The target is a sigma-70-like protein from Pseudonocardia.

Target sequence: MVPGARELAGLLRGIRGGDLDALRRLYDATGALVFGTLFTALQDQDRATEATERCFLWLWRTAPSVDSGHPCALTFLLRAVRRELADPPPEP

Starting nanobody, numbered sequentially along its chain: DVQLVESGGGLVQAGGSLRLSCAASGFTFRYAVMYWGRQAPGKGREWVSDIDPETGDTYYASSVKGRFTISRDNAKNTLYLQMNNLKPEDTALYYCVKFFIRDGQLLDVWGQGTQVTVSS

A model of the two together, with the target as the first chain:
């Protein structure tokens, strides 16, 4: 079950304030969706796992620099997914 | 086991420089999702810098851009942070972090950190 928009916004605010527990909670709520989307496109479990890790680092990195911010956390994560699918990493 | 060992911190006067190192073991370093963070007394954890392991693109918090430089050496499994023109506001415990997804959970491994203290 994906949490409602108010709960997601609260998690994003925590992430913007440096709360790593908020990031972990957001992962718990949305990580399966992010992974599933990446796996469908990449068709490789290890690559999808690594791409998911990069999506959540991207969120952690960029959340403090978002202006007044209207985006809910899910919209923000979908942008991260689109970035990963546009430029996937090479295989090891 | 995953291990991260930070070093290179110390006491330095404002305007000075330090180079931090994070020696990594227990995982494939080349593609690892890692970053430098810091925590000043009484404040939350702050992301400072990361480097994309595929493209080499570097990213910095606005408070350190132009003064700090991140780099990595895959042969030595080491992540570096060169800190120039240090300010008292940079005083913090600096640590490197590795993100993992394991058994459906986002986990993070921290080193014990290295203290940077900038006197005015």
């Amino acid at each position: 079950m994906v949490p409602g928009a108010r709960e997601l916004a609260g998690l994003l605010r925590g992430i913007r304030g440096g709360d790593l527990d908020a990031l972990r909670r957001l992962y718990d709520a949305t990580g399966a969706l992010v992974f599933g989307t990446l796996f469908t496109a990449l068709q490789d479990q290890d690559r999808a796992t690594e791409a998911t890790e990069r999506c959540f680092l991207w969120l952690w990195r960029t959340a403090p620099s978002v202006d007044s911010g209207h985006p809910c956390a899910l919209t923000f994560l979908l942008r991260a997914v689109r970035r990963e699918l546009a430029d996937p990493p090479p295989e090891p | 086991d995953v291990q991260l060992v930070e070093s290179g911190g110390g006491l330095v006067q404002a305007g000075g420089s330090l180079r931090l190192s994070c020696a990594a073991s227990g995982f494939t370093f080349r593609y690892a999702v890692m970053y430098w963070g810091r925590q000043a007394p009484g404040k939350g954890r702050e992301w400072v810098s990361d480097i994309d392991p595929e493209t080499g693109d570097t990213y910095y918090a606005s408070s350190v851009k132009g003064r700090f430089t991140i780099s990595r050496d895959n042969a030595k499994n080491t992540l570096y942070l060169q800190m120039n023109n240090l300010k008292p506001e940079d005083t913090a415990l600096y640590y490197c972090v590795k993100f993992f997804i394991r058994d459906g959970q986002l986990l993070d491994v921290w080193g014990q950190g290295t203290q940077v203290t900038v006197s005015s």

All structures and binding effects here come from calculation, not from experiment.

## Variant 1: Asp50→Ser

With Asp50→Ser in the binder's CDR2, predicted binding is weaker than for the starting design. Asp50 rests against target Leu57 and forms a salt bridge with target Arg61. The serine variant cannot be placed reliably on the target, so its contacts are unknown, but losing the negative charge is a plausible cost.

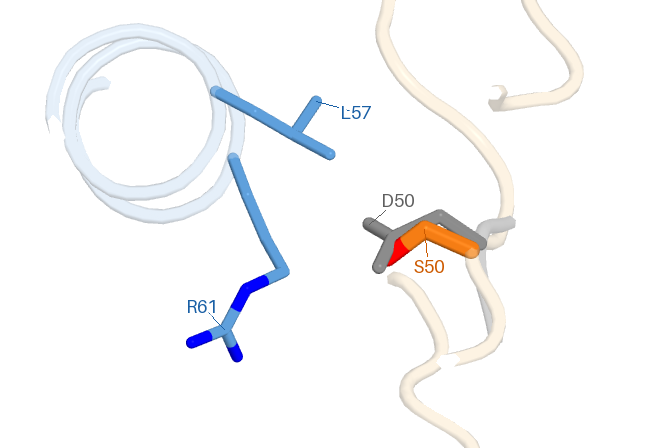
Asp50→Ser, with the old side chain in gray, the new one in orange, and target Leu57 and Arg61 in blue. These views use one predicted model apiece and draw its polar contacts as dashes; the text counts only contacts that most of the models share.

## Variant 2: Asp50→Glu + Asp108→Lys

The pair Asp50→Glu + Asp108→Lys is disfavored by the calculation, and the start remains the running best. The first mutation lengthens the acid that pairs with target Arg61. The second, in CDR3, reverses a charge that pairs with target Arg24. No dependable complex emerges, and either change could be responsible.

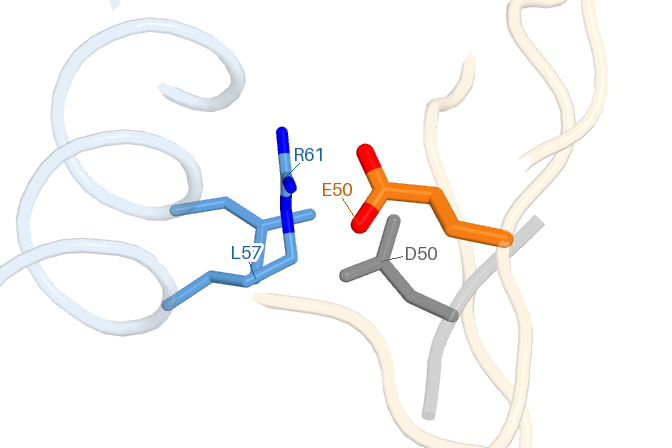
Asp50→Glu beside target Leu57 and Arg61.

## Variant 3: Asp50→Glu

On its own, Asp50→Glu is predicted to diminish binding relative to the start. The binding geometry is again uncertain. Since glutamate keeps the charge and adds only a methylene, the salt bridge with target Arg61 probably depends on side-chain length as well as charge.

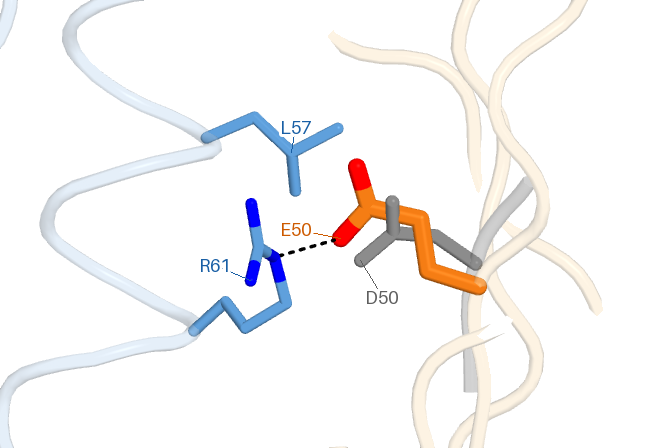
The single mutation Asp50→Glu, with target Leu57 and Arg61.

## Variant 4: Glu54→Arg + Phe100→Leu

For Glu54→Arg + Phe100→Leu, predicted binding is stronger, and this becomes the running best. In CDR2, Glu54 lies against target Pro89 and close to another acid, target Asp87. The new arginine forms a salt bridge with target Glu84, although it also presses against the target's own positively charged Arg54. In CDR3, both Phe100 and Leu100 only graze target Glu53. Trading repulsion from one acid for attraction to another is the likelier explanation, but neither mutation is tested alone, and both carry forward.

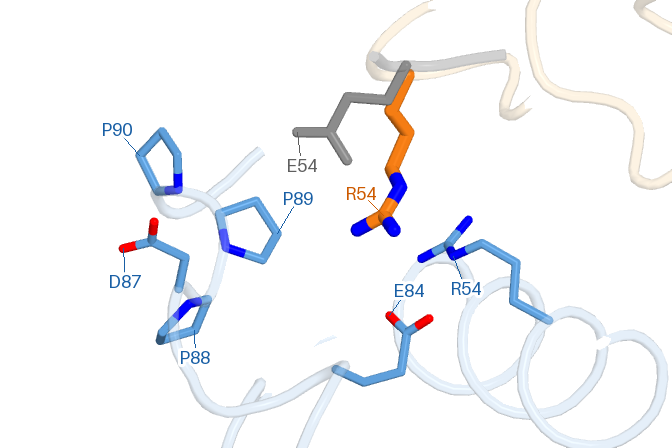
Glu54→Arg among target Arg54, Glu84, Asp87 and Pro89.

## Variant 5: Asp108→Gln

Asp108→Gln is predicted to boost binding and joins the running best. The salt bridge with target Arg24 disappears, leaving a glutamine that just brushes target Leu20 and Leu23. Binder Trp47 also loses contact with target Trp60. These contacts do not explain the gain, though a neutral side chain may be easier than an acid to shield from water beside the leucines.

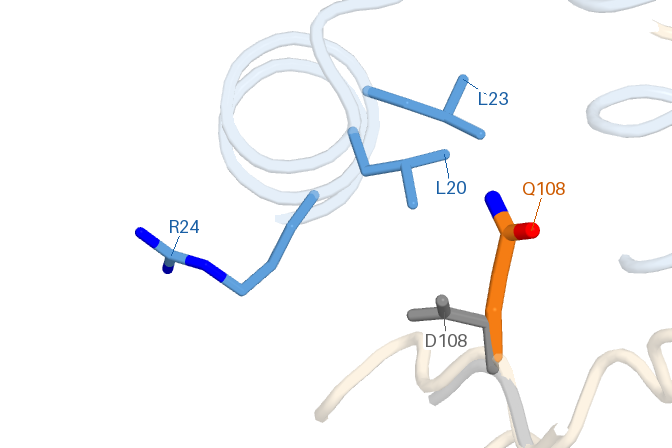
Asp108→Gln near target Leu20, Leu23 and Arg24.

## Variant 6: Phe99→Asn

The calculation disfavors Phe99→Asn in CDR3 against the running best. The phenyl ring sits against target Leu23, Glu53, Phe56 and Leu57, whereas asparagine hardly reaches Glu53 and Leu57. A small polar group seems a poor match for this largely hydrophobic patch, even with a new salt bridge between binder Lys98 and target Glu53.

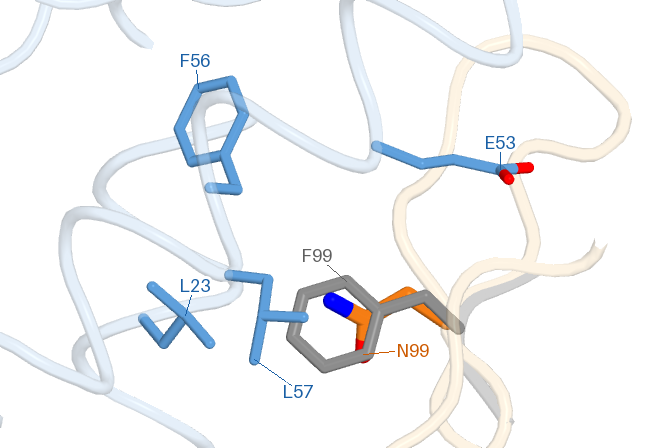
Phe99→Asn with target Leu23, Glu53, Phe56 and Leu57.

## Variant 7: Asp50→Val

With Asp50→Val, predicted binding is far weaker than for the running best, and the complex cannot be modelled with confidence. Valine might suit target Leu57, but it cannot replace the salt bridge to target Arg61. Together with serine and glutamate, it suggests that this position needs a short acid.

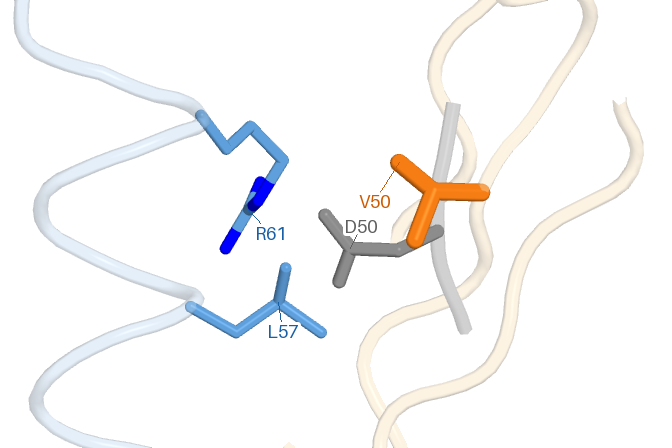
Asp50→Val next to target Leu57 and Arg61.

## Variant 8: Gln108→Ile

Gln108→Ile leaves predicted binding about the same, so glutamine stays. Isoleucine makes fuller contact, lying against target Leu20 and Arg24, while other contacts shift: binder Phe99 gains target Trp60 but leaves Glu53, and binder Leu106 leaves target Phe56. As two quite different neutral residues fare alike, removing the aspartate may matter more here than close packing.

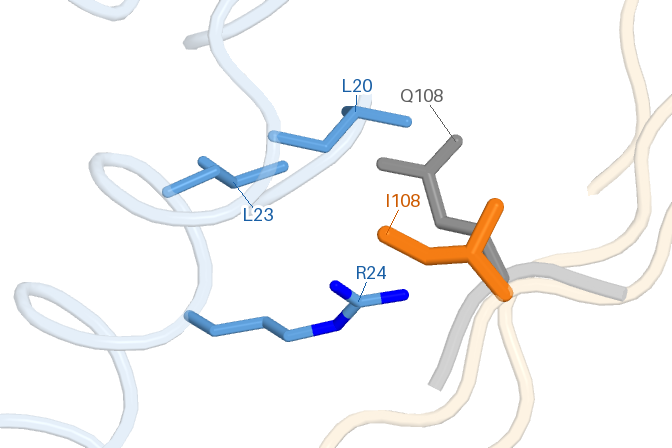
Gln108→Ile with target Leu20, Leu23 and Arg24.

## Variant 9: Leu106→Ile

The calculation is essentially indifferent to Leu106→Ile in CDR3, and leucine is kept. Isoleucine holds on to target Tyr27 and Phe56 but no longer reaches target Leu23. Covering the aromatic rings with an aliphatic side chain appears to be enough.

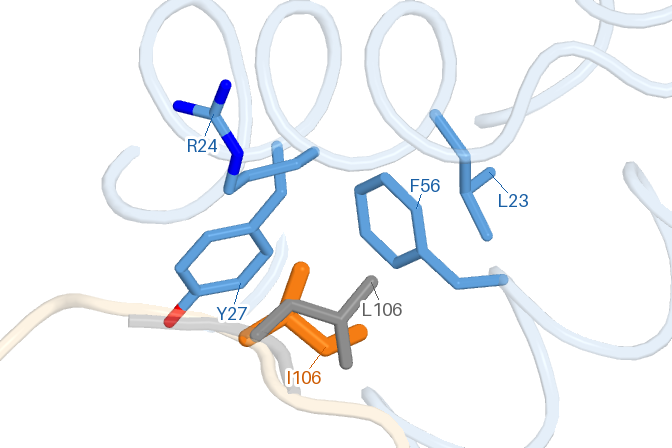
Leu106→Ile beside target Leu23, Tyr27 and Phe56.

## Variant 10: Phe99→Tyr

Phe99→Tyr is predicted to diminish binding sharply, so the running best stands. No reliable placement is found for this variant. Tyrosine adds only a hydroxyl, which may lack room or a hydrogen-bond partner where phenylalanine meets target Leu23, Phe56 and Leu57.

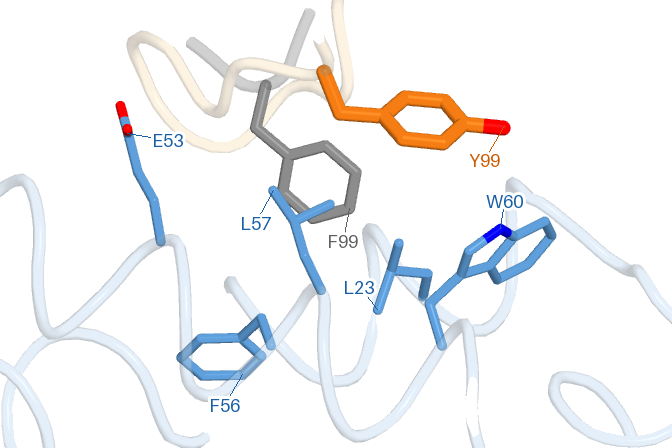
Phe99→Tyr among target Leu23, Glu53, Phe56, Leu57 and Trp60.

## Variant 11: Tyr59→Trp + Gly104→Ile

Together, Tyr59→Trp + Gly104→Ile give weaker predicted binding than the running best. Either aromatic ring at CDR2 position 59 lies against target Arg61, and either residue at CDR3 position 104 only skims target Tyr27 and Asp28. The unchanged contacts offer no explanation. A bulkier ring or the loss of glycine's flexibility could each contribute.

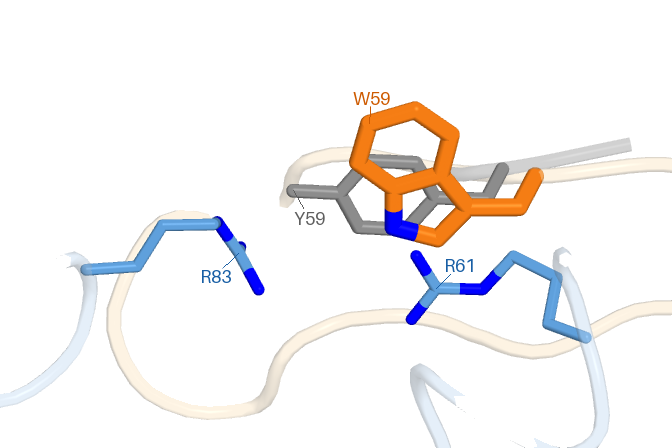
Tyr59→Trp with target Arg61 and Arg83.

## Variant 12: Phe99→Leu

With Phe99→Leu, predicted binding is roughly unchanged, and phenylalanine stays. Of the ring's partners, target Leu23, Glu53, Phe56 and Leu57, leucine retains only Leu57. Set beside asparagine and tyrosine, this suggests that a wholly nonpolar side chain matters more than aromaticity or breadth of contact.

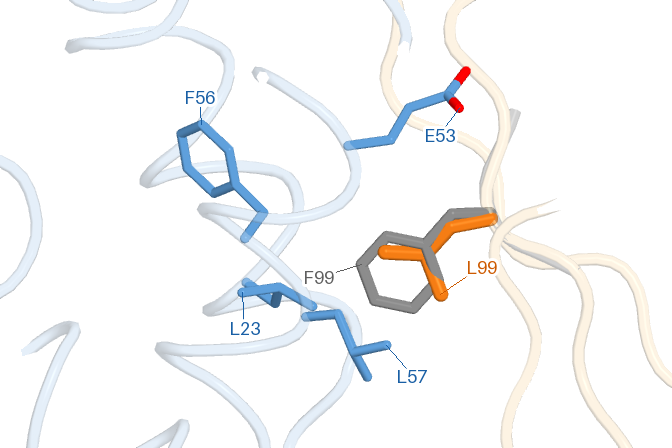
Phe99→Leu near target Leu23, Glu53, Phe56 and Leu57.

## Variant 13: Arg54→Asn + Ile101→Met

The combination Arg54→Asn + Ile101→Met is strongly disfavored by the calculation and is not kept. Binder position 54 gives up its salt bridge with target Glu84, instead hydrogen-bonding to target Glu50 and touching target Pro90. In CDR3, methionine preserves isoleucine's contacts with target Tyr27, Thr49, Thr52 and Glu53, including the backbone hydrogen bond to Glu53. The lost salt bridge is the more visible suspect, but a cost from the more flexible methionine cannot be excluded.

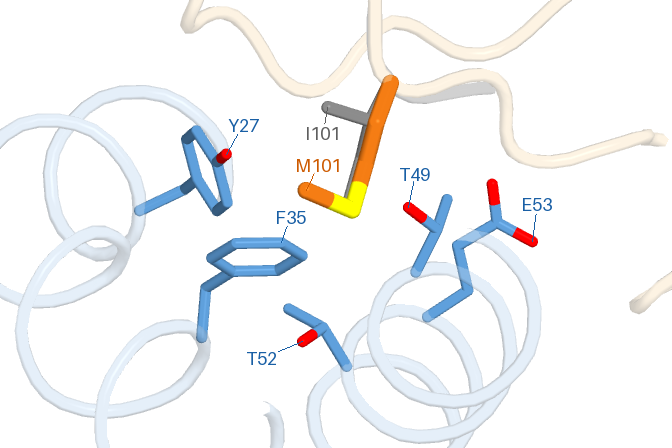
Ile101→Met among target Tyr27, Thr49, Thr52 and Glu53.

## Variant 14: Arg30→Asn

Arg30→Asn in CDR1 has little predicted effect on binding, and the running best keeps arginine. Neither side chain makes lasting contact with the target, which fits the neutral result.

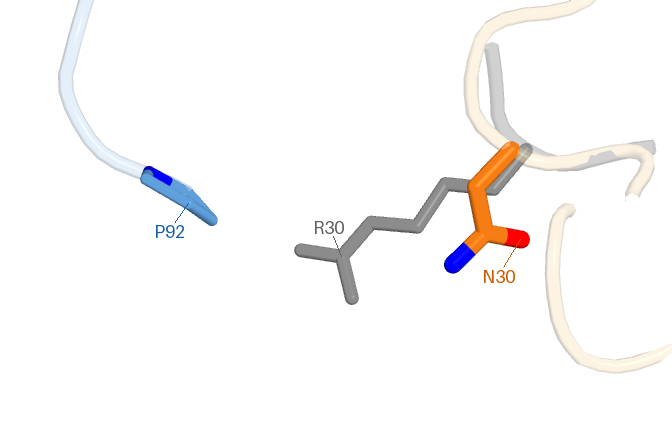
Arg30→Asn, shown with target Pro92.

## Variant 15: Val33→Ala

Val33→Ala in CDR1 is favored by the calculation and enters the running best. Alanine touches target Glu53, Arg54 and Leu57, just as valine does. Nearby, binder Tyr31 gains a backbone hydrogen bond to target Arg54 and contact with target Pro89, and binder Asp50 settles against target Arg61. Some contacts lapse, including binder Arg45 with target Leu20. The smaller side chain may let the surrounding loops sit closer to the target helix.

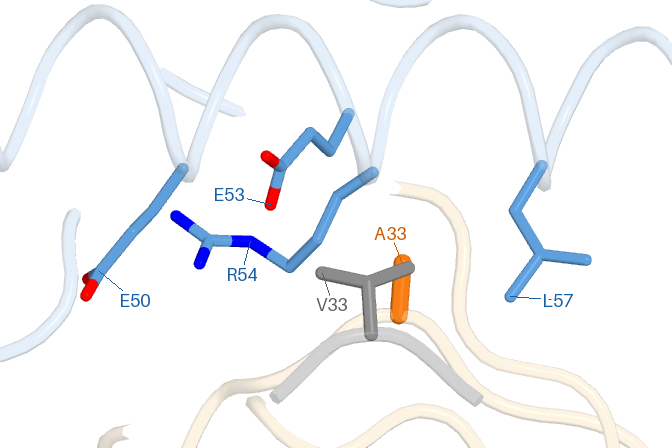
Val33→Ala facing target Glu53, Arg54 and Leu57.

## Variant 16: Ala33→Arg + Phe99→Met

With Ala33→Arg + Phe99→Met, predicted binding is much weaker than for the running best. Arg33 brings bulk and positive charge next to target Arg54. Met99 keeps target Phe56 and Leu57 but loses Leu23 and Trp60, and the salt bridge from binder Asp52 to target Arg83 also goes. Because leucine is tolerated at position 99, crowding and repulsion at position 33 seem the likelier cause, although the mutations are not separated.

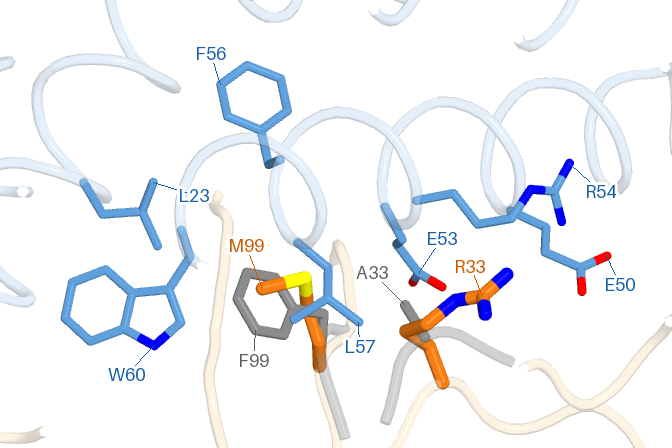
Ala33→Arg + Phe99→Met with target Leu23, Arg54, Phe56, Leu57 and Trp60.

## The best design and what the target favors

The best design overall is variant 15, which carries Val33→Ala + Glu54→Arg + Phe100→Leu + Asp108→Gln. Its predicted binding is far stronger than that of the start, and its interface is modelled with moderate confidence.

Final sequence: DVQLVESGGGLVQAGGSLRLSCAASGFTFRYAAMYWGRQAPGKGREWVSDIDPRTGDTYYASSVKGRFTISRDNAKNTLYLQMNNLKPEDTALYYCVKFLIRDGQLLQVWGQGTQVTVSS

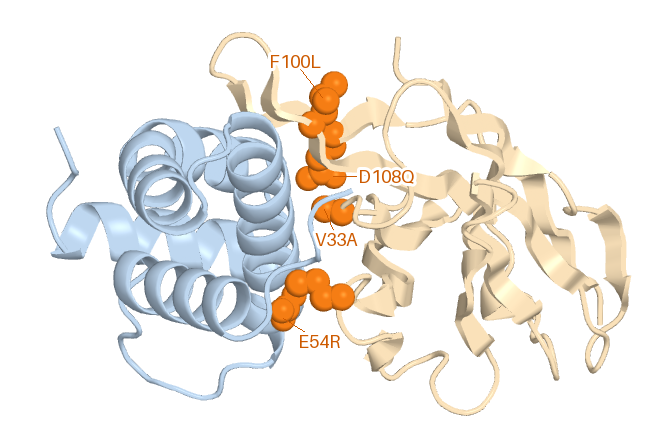
The final complex, with the target in pale blue, the binder in pale orange and the side chains that differ from the start as orange spheres.

The predictions favor a binder that covers the target's helical face with nonpolar CDR3 side chains. Phe99 lies on target Leu23, Phe56, Leu57 and Trp60, while Ile101 and Leu106 meet target Tyr27. Leucine serves about as well at position 99, as does isoleucine at 106, but asparagine and especially tyrosine are disfavored at 99. At position 33, against the helix bearing target Glu53 and Leu57, a small alanine is preferred, and bulk or positive charge is probably best avoided.

Around that patch, the predictions favor well-placed charges. Binder position 50 calls for aspartate opposite target Arg61, with serine, valine and even glutamate all falling short. Arginine at binder position 54 pairs with target Glu84 and appears preferable to glutamate or asparagine, though that evidence comes only from paired mutations. Not every salt bridge is worth keeping: at binder position 108, neutral glutamine or isoleucine is favored over the aspartate that pairs with target Arg24.